Side-chain choices for a minibinder against ribose-5-phosphate isomerase A

The target, bacterial ribose-5-phosphate isomerase A: MSTAKISVAKKAISHIEKKLTNNMVLGIGTGSTVYFFINELILFKNHFKGAVSSSEASTKLLETNGIEVFSLNDVNEIEFYIDGADEVSPDNFLIKGGGGAHTREKIVASASREFICIVDASKMVQRLGTFPLPIEVIPESRSLVARKIVSMGGNPIYRNGFITDQGNQILDVKDLDISEPKELEIYINNIPGVVDNGIFAFNKPGLVLVSN

The starting minibinder, 75 residues long: MSGLSPNEQARLRFAIYAAIILSDHRKSDDISREDVEELSRQHAIREGLSSDEFEEIMEVLMQNPDLVDAILRDV

The site is mostly helical. The binder's first helix lies against target Tyr35, Lys60, Leu61 and Thr64, the following loop meets target Ser32, and the second helix runs past target Ser2, Lys5, Phe36 and Asn39. All structures and binding effects here are computed, not measured.

Each design mutates the template, the best binder so far, and is compared with it.

Problem: Do I20M and R46D make this a better binder in the predictions?

Solution: No, a far worse one. In the template, binder Ile20 rests against target Lys60 and Leu61, while binder Arg46 hydrogen-bonds to the backbone of target Asn39 and touches Ile42. The variant cannot be placed reliably, and neither mutation can be blamed alone.

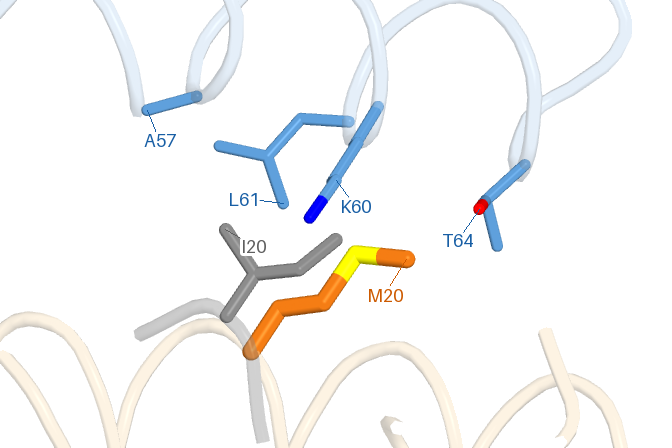
I20M near target Lys60 and Leu61, with the old side chain gray, the new one orange and target residues blue. Here and below, any dashes link polar atoms that lie close in one sampled model; the text goes by what most predictions agree on, which may be fewer bonds.

Problem: Will Y17H let the modelled binder engage the target more strongly?

Solution: No, about as strongly, so the template stays. On the first helix, histidine keeps tyrosine's contact with target Leu61 but loses Thr64 and the hydrogen bond to Asn39, which suggests that those two add little.

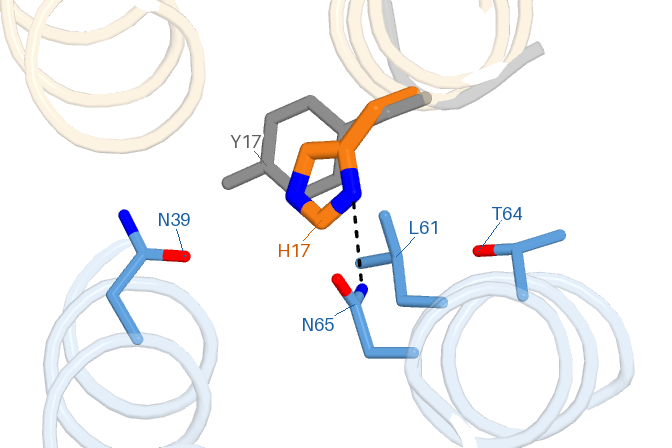
Y17H near target Asn39, Leu61 and Thr64.

Problem: Should I21V with Q42K be considered a predicted gain-of-binding variant?

Solution: No, it shows a large predicted loss. The shorter valine no longer holds target Tyr35 and Leu61. On the second helix, lysine gives up glutamine's hydrogen bond to target Asn39 and only grazes the surface. Either change could be responsible.

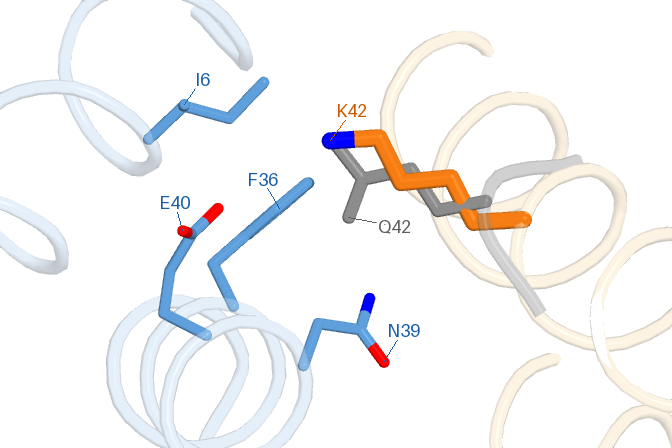
Q42K near target Ile6, Asn39 and Glu40.

Problem: Which direction does the predicted affinity move with I20T?

Solution: Upward, and this design becomes the template. Threonine keeps target Leu61 and trades Lys60 for Ala57. Binder Ile16 now reaches target Lys60 and Thr64, and binder Lys27 meets target Phe162. The smaller branched side chain may let the first helix settle closer.

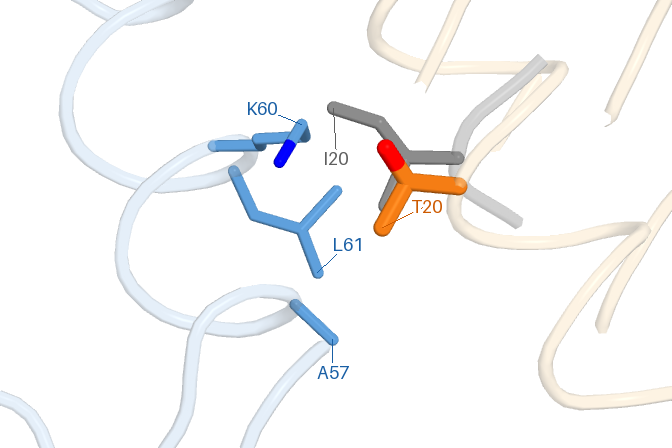
I20T near target Ala57, Lys60 and Leu61.

Problem: Is D35A expected to make a better binder?

Solution: No, a worse one. On the second helix, binder Asp35 hydrogen-bonds to target Ser2 and forms a salt bridge with Lys5. Alanine still touches target Phe36 but can make neither polar interaction, which probably explains the loss.

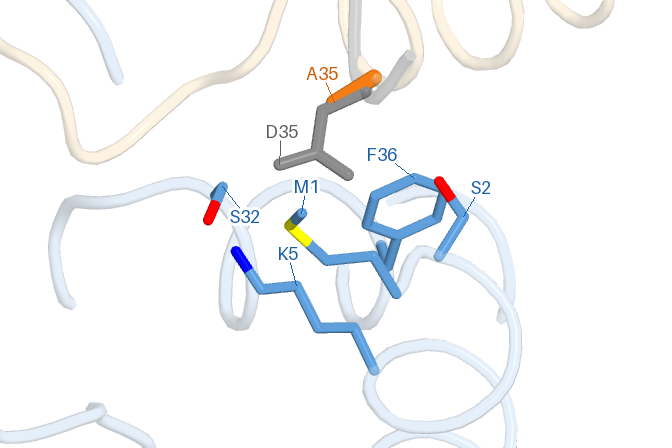
D35A near target Ser2, Lys5 and Phe36.

Problem: Will D30Q strengthen the computed engagement with the target?

Solution: No, it weakens it. In the binder's loop, Asp30 hydrogen-bonds to target Ser32 through both backbone and side chain, and to Lys5 through its backbone. Glutamine touches target Gly98 but keeps only its backbone bond to Ser32, and may be too long for this network.

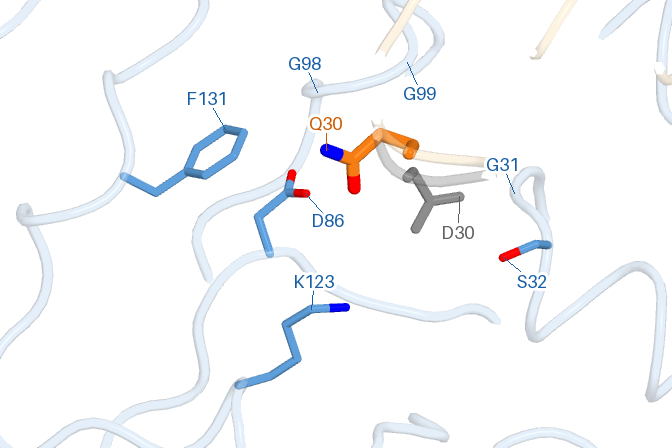
D30Q near target Ser32 and Gly98.

Problem: Do I21S and R46Y count as a predicted gain of binding?

Solution: No, as a large loss, with no dependable bound structure. Serine removes the hydrophobic bulk that met target Tyr35 and Leu61, and tyrosine replaces an arginine bonded to target Asn39 and Asn65. Their effects cannot be separated.

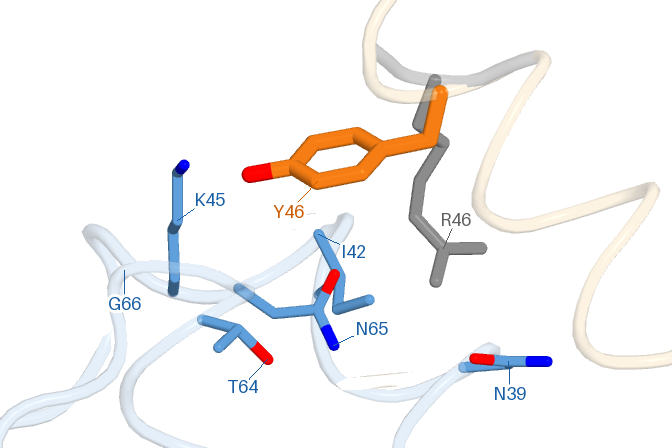
R46Y laid onto the template's pose, near target Asn39, Ile42 and Asn65.

Problem: Which way does the modelled affinity move with T20N?

Solution: Sharply downward. Asparagine touches target Lys60 instead of Ala57 and Leu61, and binder Ile16 and Lys27 lose their contacts. Threonine's advantage therefore seems to lie in its compact shape and methyl group more than its polarity.

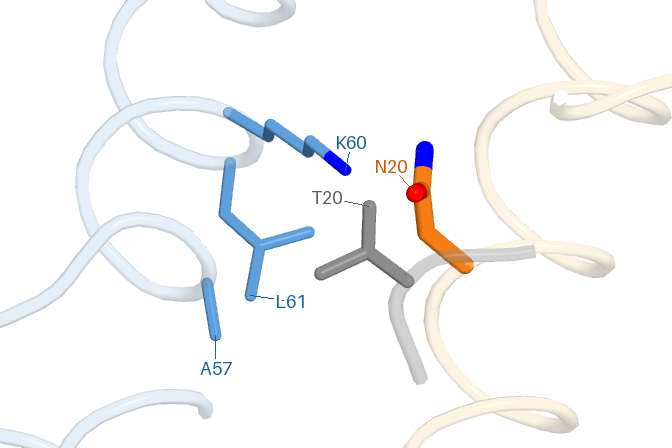
T20N near target Ala57, Lys60 and Leu61.

Problem: Do R13E and L39M make a better predicted binder?

Solution: No, a far worse one. Binder position 13 only brushes target Thr64 with either charge, and methionine at 39 lies against target Tyr35 and Phe36 as leucine does. Binder Ile16 loses target Lys60, and binder Arg46 its bond to target Asn65, but the contacts do not readily explain so large a drop.

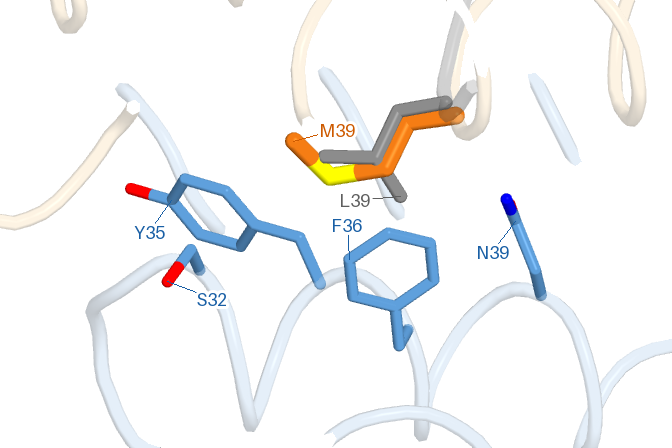
L39M near target Tyr35 and Phe36.

Problem: Will I21K and Q42E let the modelled binder hold the target more strongly?

Solution: No, far less strongly, and no convincing complex emerges. Lysine brings a charge to the hydrophobic patch of target Tyr35 and Leu61, while glutamate replaces the neutral partner of target Asn39. Either charge may be poorly tolerated.

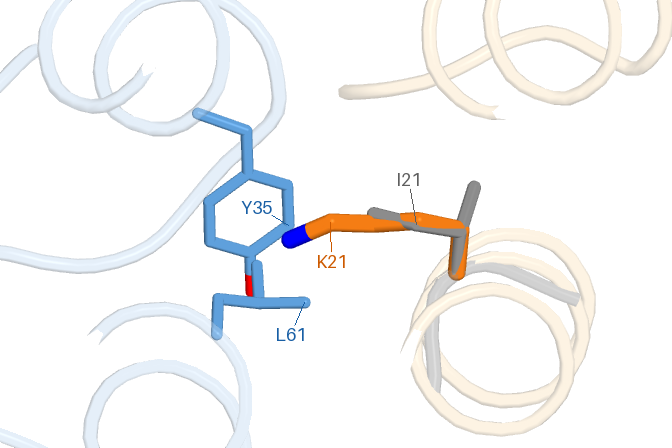
I21K laid onto the template's pose, near target Tyr35 and Leu61.

Problem: Should R46Q be considered a gain-of-binding variant?

Solution: No, predicted binding is about the same, and the template keeps arginine. Glutamine still touches target Ile42 and bonds to the backbone of Asn39, though not to Asn65. A positive charge appears unnecessary here.

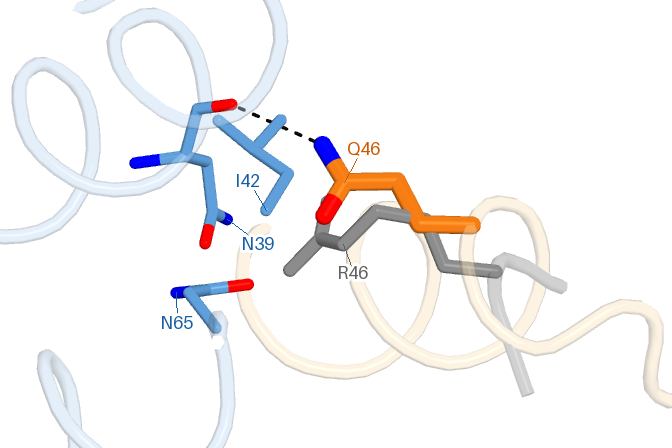
R46Q near target Asn39, Ile42 and Asn65.

Problem: Which direction does the computed affinity take with I21L?

Solution: Upward, and Leu21 joins Thr20 in the template. Leucine touches the same target residues as isoleucine, Tyr35 and Leu61, so the contacts alone do not explain the gain. Its different branching may fit between them more comfortably.

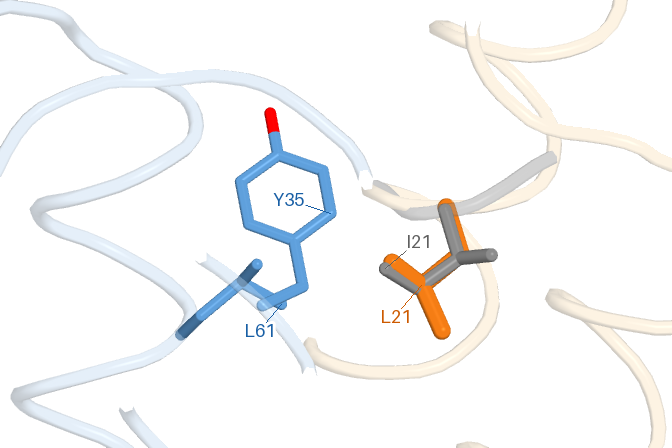
I21L near target Tyr35 and Leu61.

Problem: Are K27Y and D35Q predicted to make a better binder?

Solution: No, a worse one. Tyrosine loses lysine's contact with target Phe162 and merely skims Gly161. Glutamine keeps target Phe36 but loses the Ser2 hydrogen bond and Lys5 salt bridge. This echoes D35A, although both mutations may contribute.

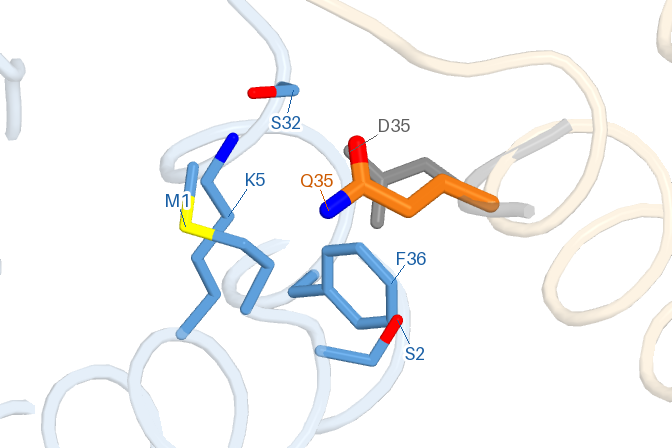
D35Q near target Ser2, Lys5 and Phe36.

Problem: Will T20I let the modelled binder engage more strongly, now that it carries Leu21?

Solution: No, less strongly. Isoleucine trades target Ala57 for Lys60, and binder Ile16 and Lys27 lose their contacts. Binder Tyr17 regains its bond to target Asn39, apparently without making up the difference. Threonine is thus favored with either neighbor.

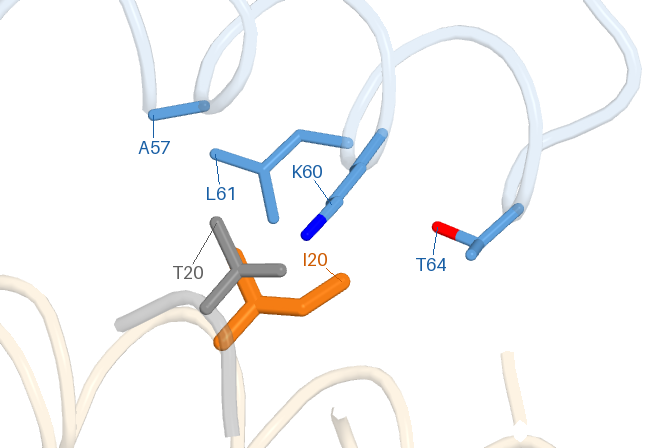
T20I near target Ala57, Lys60 and Leu61.

Problem: Should D30Y with I31N be considered a predicted gain of binding?

Solution: No, a large loss. Tyrosine reaches target Asp86, Gly98 and Gly99 but gives up aspartate's bonds to Ser32. Asparagine bonds to the backbone of target Ser32 but loses isoleucine's packing against Tyr35. The loop's new contacts seem poor substitutes for the old.

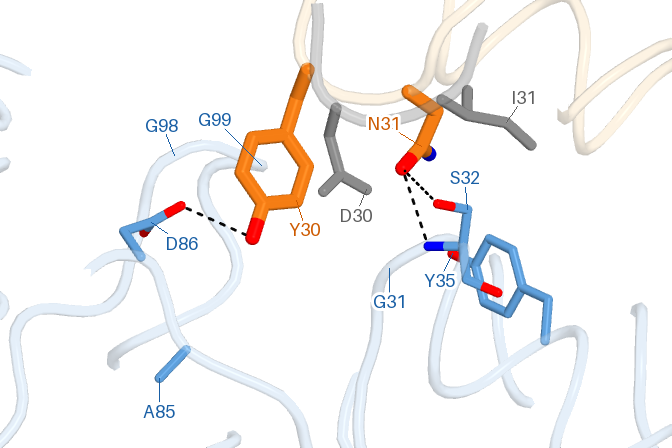
D30Y and I31N near target Ser32, Tyr35 and Asp86.

Problem: Where does the predicted affinity move with D24E and E38Y?

Solution: Upward, and both enter the template. On the first helix, the longer Glu24 keeps the hydrogen bond to target Tyr35 and also reaches Ala57. On the second, Tyr38 loses a bond to target Ser2 but lies against Ile6 as well as Phe36. Binder Gln42 loses its bond to target Asn39. Added packing plausibly outweighs the lost bonds, though neither mutation can be credited alone.

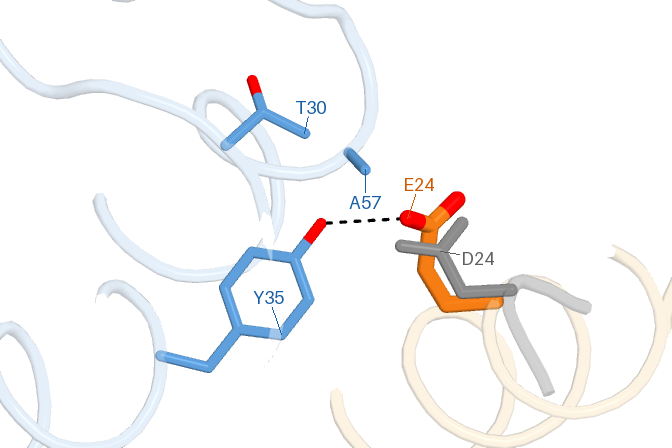
D24E near target Tyr35 and Ala57.

Problem: Does E24Y make a better binder in the predictions?

Solution: No, it is much the same, and the template keeps Glu24. Tyrosine lies against target Gly31, Tyr35 and Gly99, perhaps offsetting the lost Tyr35 hydrogen bond and Ala57 contact.

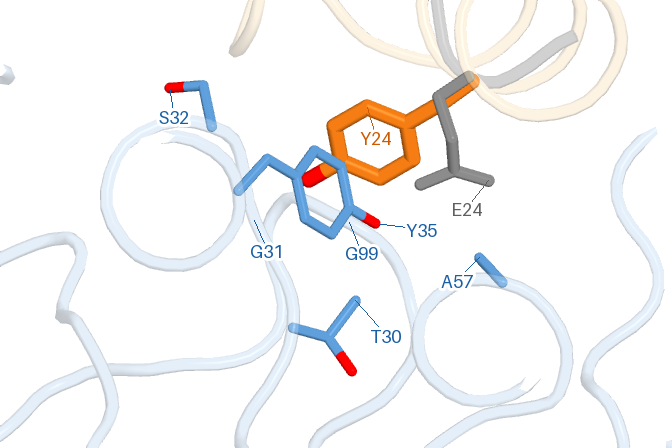
E24Y near target Gly31, Tyr35 and Gly99.

The best design carries I20T, I21L, D24E and E38Y, and is predicted to bind far better than the start, with a confidently modelled interface.

Its sequence: MSGLSPNEQARLRFAIYAATLLSEHRKSDDISREDVEYLSRQHAIREGLSSDEFEEIMEVLMQNPDLVDAILRDV

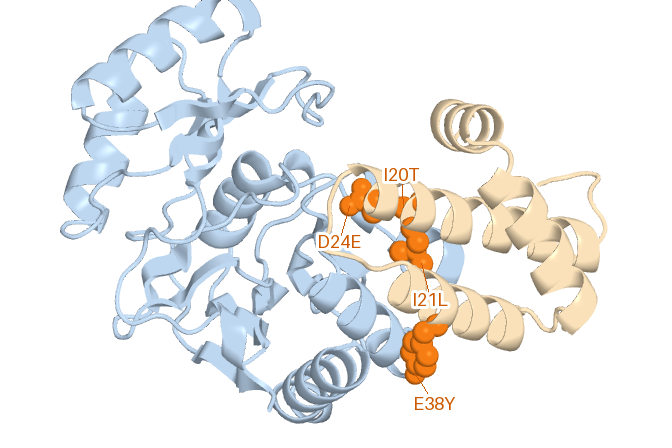
The final complex, with the target pale blue, the binder pale orange and side chains that differ from the start as orange spheres.

On the binder's first helix, the predictions favor a compact threonine at 20, against target Ala57 and Leu61, and leucine at 21, against target Tyr35 and Leu61. They favor aspartates at 30, bonded to target Ser32, and at 35, paired with target Ser2 and Lys5. Binder Glu24 and Tyr38 are favored as a pair, while binder Ile31 and Leu39 supply hydrophobic cover for target Tyr35. There is latitude for histidine at 17, tyrosine at 24 or glutamine at 46.

The predictions disfavor isoleucine or asparagine at binder position 20, glutamine at 30 and alanine at 35. Smaller or charged residues at 21, and aspartate or tyrosine at 46, also look worth avoiding, though that evidence comes only from paired mutations.